# Designing a minibinder for a bacterial EndoU nuclease

The target is a bacterial EndoU nuclease domain-containing protein from Pseudomonadaceae.

Target sequence: MASLFSPGRGAGSKPSESGAKTTGKDYVDILSPDAKQHILYGDKPGSGGHMWPGQPGKTVFPQSWSADKIVHEVGDIATSPSTKWYAQTGTGGIYTGKGDPAKWVAYEVRDGVRMRVVYQPATGKVITAFPDNAPIPPYKPIK

Starting binder: LAEEAERVVESLPSSDPETKRIVKRRIREAAASGSARDLRKVRKALRKARRIKRAGLDSDRIDQALDEILNILDEN

A model of the two together, with the target as the first chain:
């Protein structure tokens, strides 16, 4: 099957267009327990996540942001129709040119924090998110 | 040379083992096709990833760097 076939049906590929739920503030449809664990606390003991106080080498959300606040802002960015997505891999499809699952990225500012949110349209899930003030690569916009 | 690049990829503290597998596969394919330019760009990107590793174990930055390598390899 050709991975360059655009199932984008562009109107249906974005989380805001796929019917992802925002009910319950836990964003269960788009944020798995594993993704929440990764974002907040890291993947293994002692690694730290992006929730205060973090670990060396990781960006951290403000100390005032609870776990629930972080999950809410990530889920809200991911499900908002106004969010502009960019191709972190590939050129804008659900798959790359060589047929690998693509990753899409958004940068949004919430309460003074510029957040990077990474989404994989092939699975319909957020991969990770964190505060990010690094220079933004010249990603191609998702239509 | 490709073998060295694959070993570096394997050593990176990624939280995304699927991406590591894909990157290694695409490196092997680039070597088999003789894509020296792509392999030079991959080596440069891997030096950046190794600096990220030395600075700390931030798997999100490592995974971002692996995605950059995938883009280099996807261009051809």
């Amino acid at each position: 099957m050709a991975s360059l076939f655009s199932p984008g049906r562009g109107a249906g590929s974005k989380p805001s267009e796929s019917g992802a739920k925002t009910t319950g503030k836990d964003y269960v449809d788009i944020l798995s327990p594993d993704a929440k664990q990764h974002i907040l606390y890291g993947d293994k003991p002692g690694s730290g996540g992006h929730m205060w106080p973090g670990q060396p080498g990781k960006t951290v959300f403000p100390q005032s942001w609870s776990a629930d606040k972080i999950v809410h802002e990530v889920g809200d960015i991911a499900t908002s129709p106004s969010t502009k997505w960019y191709a972190q891999t590939g050129t804008g499809g659900i798959y790359t040119g060589k047929g690998d699952p693509a990753k899409w990225v958004a940068y949004e500012v919430r309460d003074g924090v510029r957040m990077r949110v990474v989404y994989q349209p092939a699975t319909g899930k957020v991969i990770t998110a964190f505060p990010d003030n690094a220079p933004i690569p010249p990603y191609k916009p998702i239509k | 040379l490709a073998e060295e690049a694959e070993r570096v990829v394997e050593s990176l503290p990624s939280s995304d083992p699927e991406t590591k597998r894909i990157v290694k596969r695409r490196i092997r394919e680039a070597a088999a096709s003789g894509s020296a330019r792509d392999l030079r760009k991959v080596r440069k990107a891997l030096r950046k990833a190794r600096r990220i590793k030395r600075a700390g174990l931030d798997s999100d930055r490592i995974d971002q760097a692996l995605d950059e390598i995938l883009n280099i390899l996807d261009e051809n």

All structures and binding changes here are computed predictions, not measurements.

## The contact face of the binder

Problem, round 1: Against the starting design, our reference, is R25F with N71E positive, negative or null for affinity?

Solution: Strongly negative, by prediction. In binder helix 2, Phe25 cannot keep arginine's salt bridge to target Asp100. In helix 4, Glu71 retains the hydrogen bond to the target backbone at Gly90 but loses the one at Gln88, perhaps because it lacks asparagine's amide donor.

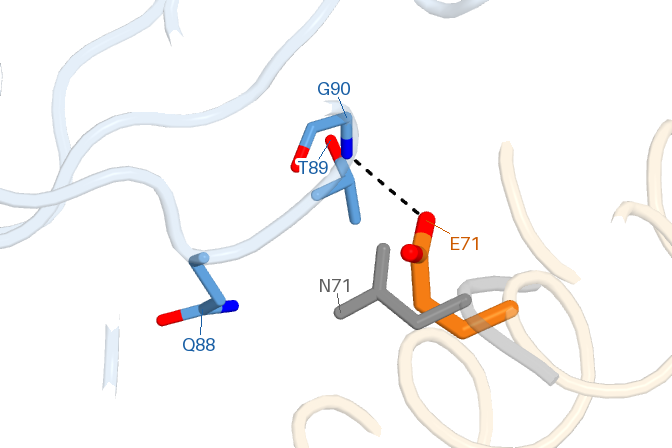
N71E beside target Gln88, Thr89 and Gly90, with the old side chain gray, the new one orange and target residues blue. Dashes in these pictures mark polar contacts in a single prediction; the text goes by what most predictions agree on, which may be fewer bonds.

Problem, round 2: Does the D60E, Q64E, D67E, N76S variant bind more poorly than the reference, as a colleague thinks?

Solution: Yes, predicted binding is far poorer. Binder Glu60 keeps its hydrogen bonds to target His38, His50 and Thr128, and Glu64 gains a salt bridge to target Arg116. But Glu67 loses target Gln88 and Thr89, Ser76 loses Lys98, and the pose shifts. The longer acids may fit only by displacing the binder.

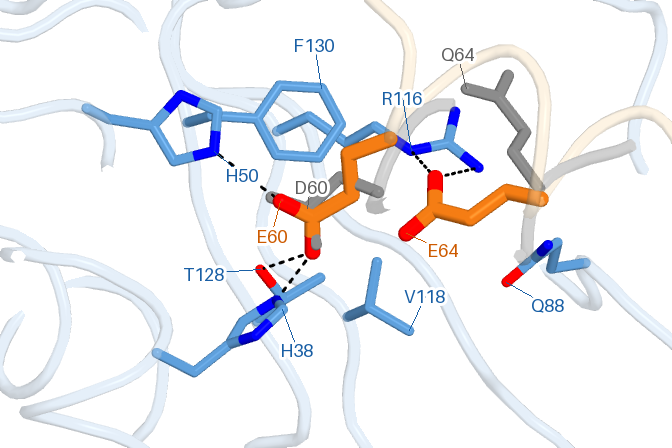
D60E and Q64E with target His38, His50, Arg116 and Thr128.

Problem, round 3: How would R26E, D60V, R61S and D67E change engagement with the target?

Solution: Predicted engagement weakens sharply, and no reliable pose emerges. Binder Arg26 and Arg61 had paired with target Asp100 and Asp132, which glutamate and serine cannot do. Valine also lacks the oxygens that binder Asp60 offers the target histidines.

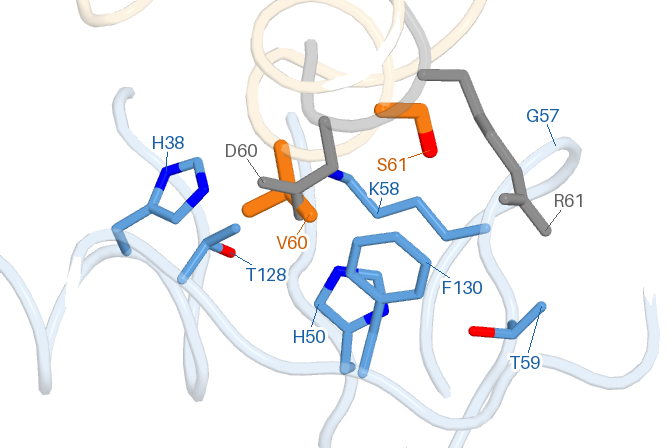
D60V and R61S laid onto the earlier pose, near target His38, His50 and Phe130.

## Around target Lys58 and the periphery

Problem, round 4: Weaker or stronger: the binder with S14A, K20A, S59D and A65F?

Solution: Stronger, the model predicts, so this becomes the reference. Binder Ser59 only grazed the target, whereas Asp59 forms a salt bridge to target Lys58, as Asp60 now does too. That may outweigh the nearby negative charge of target Asp43. The other substituted positions make no steady contact but could still contribute.

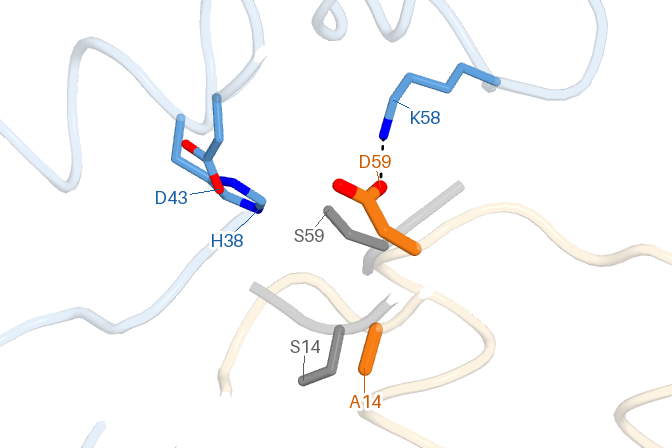
S59D and S14A with target His38, Asp43 and Lys58.

Problem, round 5: Is I52V with D58N positive, negative or null for affinity?

Solution: Heavily negative, in the model. Neutral Asn58 in the binder loop trades a salt bridge with target Lys58 for a backbone hydrogen bond at target Gly57. The pose shifts, and binder Asp16 and Thr19 lose target Lys103. The missing charge is a plausible cause, though I52V, away from the target, might affect helix packing.

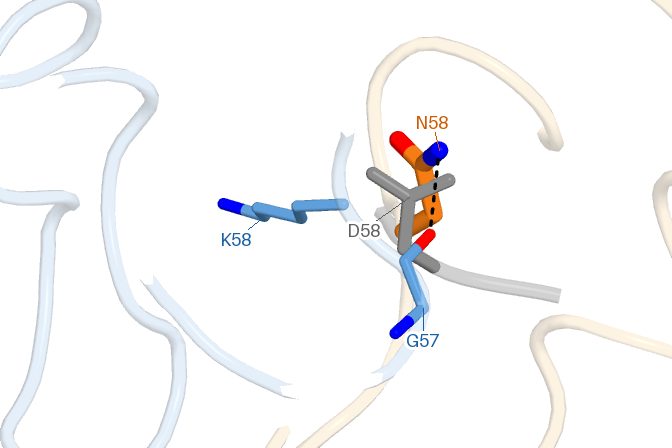
D58N beside target Gly57 and Lys58.

Problem, round 6: A colleague expects P17K with K44R to bind more poorly than the reference. Do you agree?

Solution: No, predicted binding is stronger, and both carry forward. Neither position, in binder helices 2 and 3, steadily touches the target. Binder Ser15 gains a hydrogen bond to target Asp43, and Asp67 now packs against target Gln88, so any benefit is probably indirect.

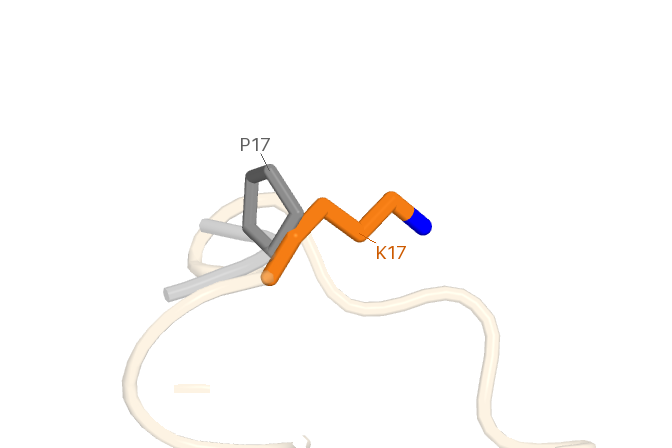
P17K, with no target residue close enough to draw.

## Binder helices 2 and 4

Problem, round 7: How would R26Y with D60T change engagement?

Solution: It is predicted to weaken greatly, leaving no dependable pose. Tyrosine lacks the charge that pairs binder Arg26 with target Asp100. Threonine is short and neutral, and probably cannot reproduce binder Asp60's network with target His38, His50, Thr128 and Lys58.

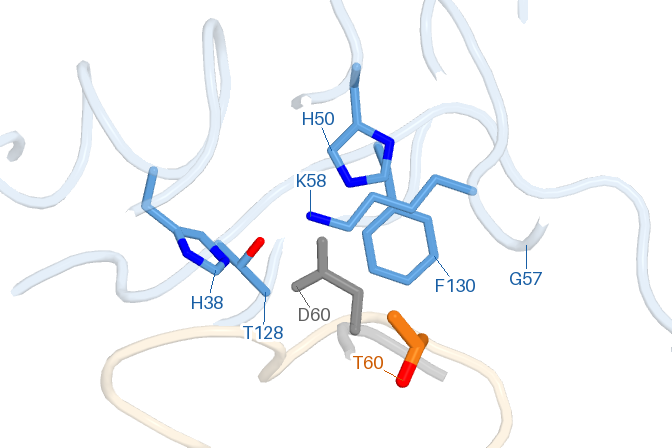
D60T with target His38, His50, Lys58 and Thr128.

Problem, round 8: Weaker or stronger: the binder with I22R and Q64K?

Solution: Much weaker, by prediction, despite new salt bridges from binder Arg22 to target Asp100 and from Lys64 to target Asp132. Lys64 puts a positive charge against target Arg116, where neutral glutamine had rested, and binder Arg26 loses its hydrogen bond to the target Lys98 backbone. Repulsion and crowding may outweigh the new pairs.

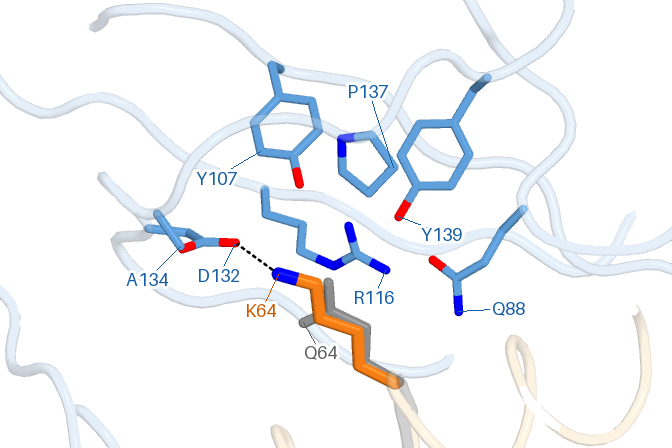
Q64K with target Arg116 and Asp132.

Problem, round 9: Is I22M with D67G positive, negative or null for affinity?

Solution: Markedly negative, as computed. Binder Met22 loses isoleucine's packing against target Asp100. Gly67 gives up a hydrogen bond to target Gln88 and a salt bridge to Lys103, and glycine may also loosen the binder's helix.

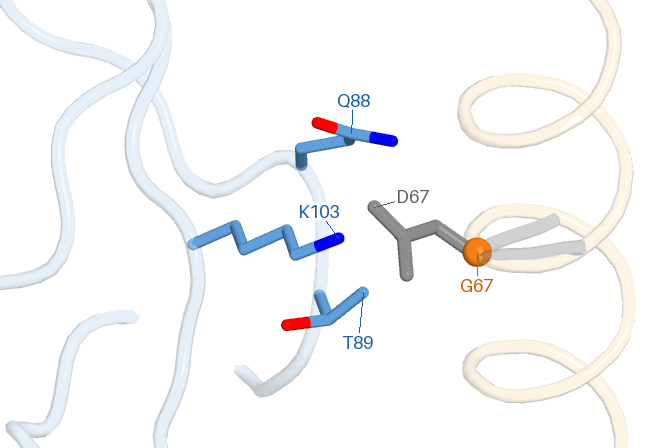
D67G with target Gln88, Thr89 and Lys103.

Problem, round 10: Does the R26Y, R61K, L70W, D74E variant bind more poorly than the reference, as a colleague suspects?

Solution: Yes, the predicted drop is large. Binder Lys61 still pairs with target Asp132, Glu74 still rests on target Lys98, and Trp70 finds no steady partner. The clearest loss is at binder Tyr26, which keeps none of arginine's contacts with target Lys98 and Asp100, making it the leading suspect.

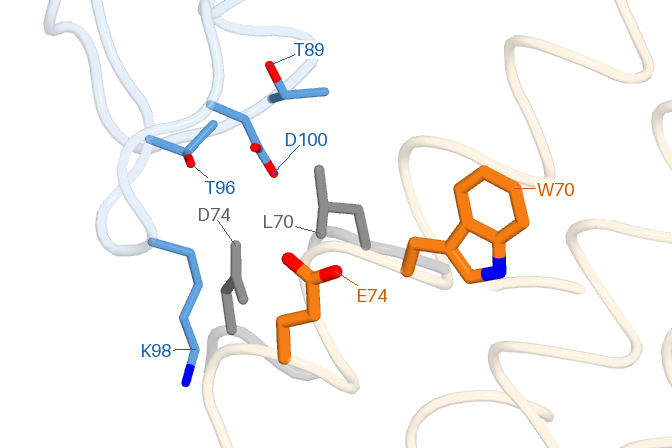
D74E and L70W near target Thr89, Lys98 and Asp100.

## The binder's ends and flanks

Problem, round 11: How would L1M with R54A change engagement?

Solution: Predicted engagement strengthens, and this is the new reference. Neither the binder's first residue nor position 54 in helix 3 steadily touches the target, before or after. The contacts do not explain the gain.

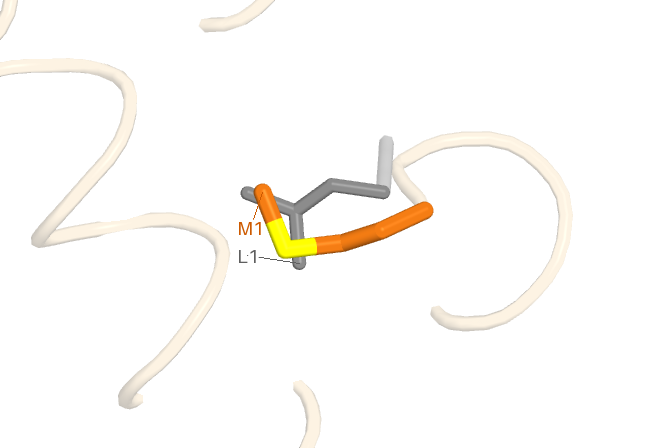
L1M, with no target residue near enough to show.

Problem, round 12: Weaker or stronger: the binder with S15A, T19F, Q64N and L73I?

Solution: Far weaker in the model, which cannot place it with confidence. Binder Ala15 and Phe19 lack the hydroxyls suited to the former hydrogen bonds with target Asp43 and Lys103. The shorter Asn64 may also reach target Arg116 less well.

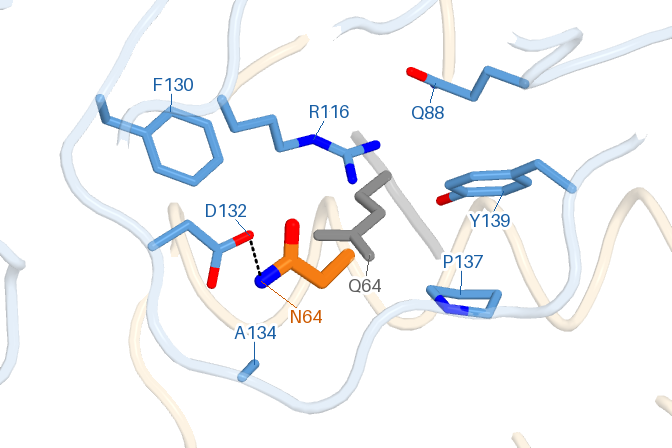
Q64N with target Gln88, Arg116 and Phe130.

Problem, round 13: Is L73K with D74E positive, negative or null for affinity?

Solution: Strongly negative, the model suggests. Binder Lys73 loses leucine's light contact with target Lys98, while Glu74 switches from Lys98 to the target Gly97 backbone. The pose shifts, and binder Ser15, Asp16 and Thr19 lose their partners. Changes at the end of helix 4 seem able to unsettle the whole interface.

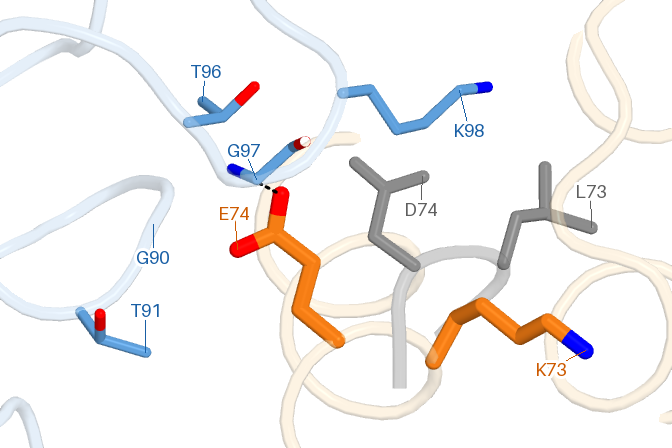
D74E and L73K near target Gly97 and Lys98.

## The start of binder helix 4

Problem, round 14: A colleague expects D58N, D59N, D60N and R61E together to bind more poorly than the reference. Do you agree?

Solution: Yes, predicted binding falls steeply, with no trustworthy pose. The binder's amides remove the negative charges around target Lys58, and Glu61 would face target Asp132 with a like charge.

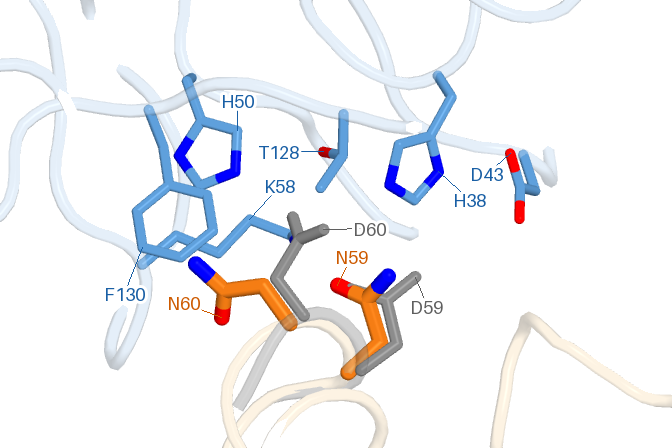
D60N and D59N laid onto the earlier pose, near target His38, His50 and Lys58.

Problem, round 15: How would T19Y, D60N, R61I and D74E change engagement?

Solution: It is expected to weaken greatly, and the pose is unresolved. Binder Asn60 and Ile61 cannot form the former salt bridges to target Lys58 and Asp132. Bulky Tyr19 may also fit poorly where threonine bonded to target Lys103.

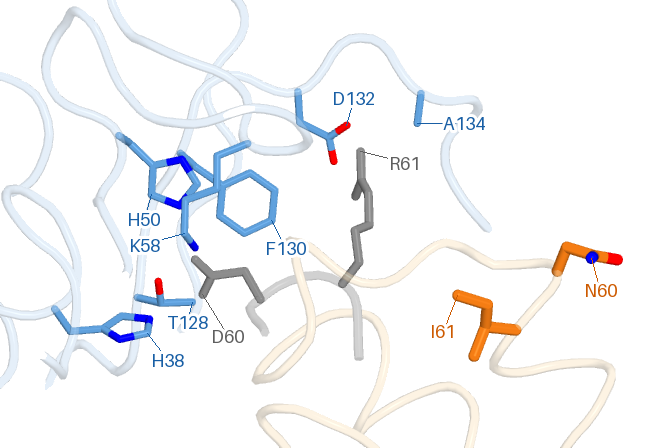
D60N and R61I laid onto the earlier pose, near target His38, His50 and Asp132.

Problem, round 16: Weaker or stronger: the binder with D60G and D74T?

Solution: Much weaker, by prediction, again without a credible pose. Binder Gly60 has no side chain for target His38, His50, Thr128 or Lys58. Thr74 removes a negative charge near target Asp100, but any relief appears insufficient.

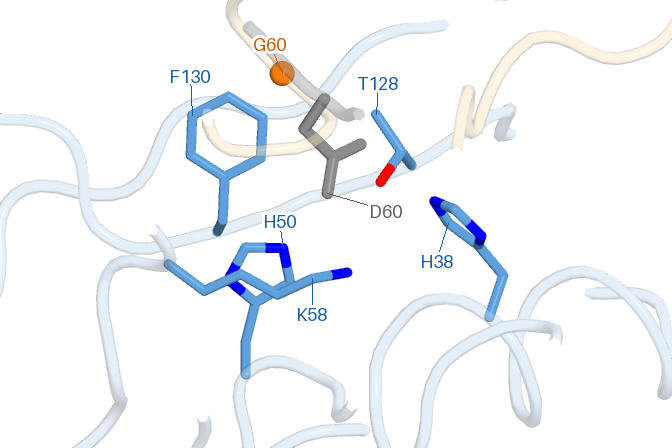
D60G with target His38, His50, Lys58 and Thr128.

## The whole interface

The best design comes from round 11 and carries L1M, S14A, P17K, K20A, K44R, R54A, S59D and A65F. It is predicted to bind far better than the start, with a confidently modelled interface.

Final binder: MAEEAERVVESLPASDKETARIVKRRIREAAASGSARDLRKVRRALRKARRIKAAGLDDDRIDQFLDEILNILDEN

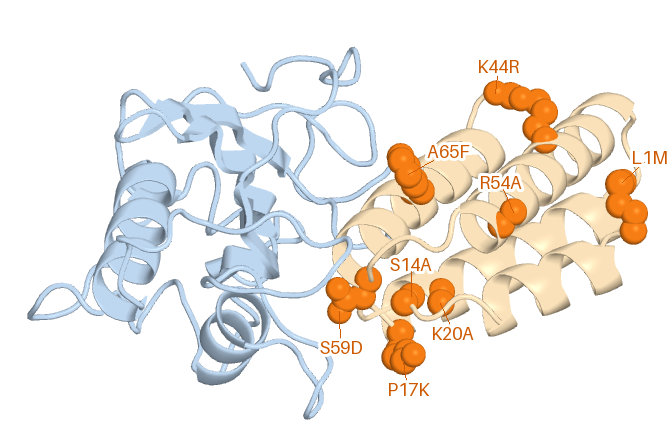
The final complex, with the target pale blue, the binder pale orange and side chains that differ from the start as orange spheres.

Substitutions always came in groups, so single-position preferences are inferences. The predictions favor a polar, charge-matched face centered on binder Asp60, whose short acidic side chain meets target His38, His50, Thr128 and Lys58. Every variant replacing it fares far worse, even with glutamate or asparagine. Binder Asp58 and Asp59 add negative charge around target Lys58.

Target Asp100 favors binder Arg25 and Arg26, with Ile22 packed alongside, and target Asp132 favors a positive residue at binder position 61. Target Lys103 pairs with binder Asp16, Thr19 and Asp67. Neutral amides suit binder position 64, against target Arg116, and position 71, against the target backbone at Gln88 and Gly90.

The predictions argue against removing these charges, swapping polar contacts for aromatics, lengthening the interface aspartates or putting lysine beside target Arg116. They favor keeping the established contact residues and varying the positions around and behind them.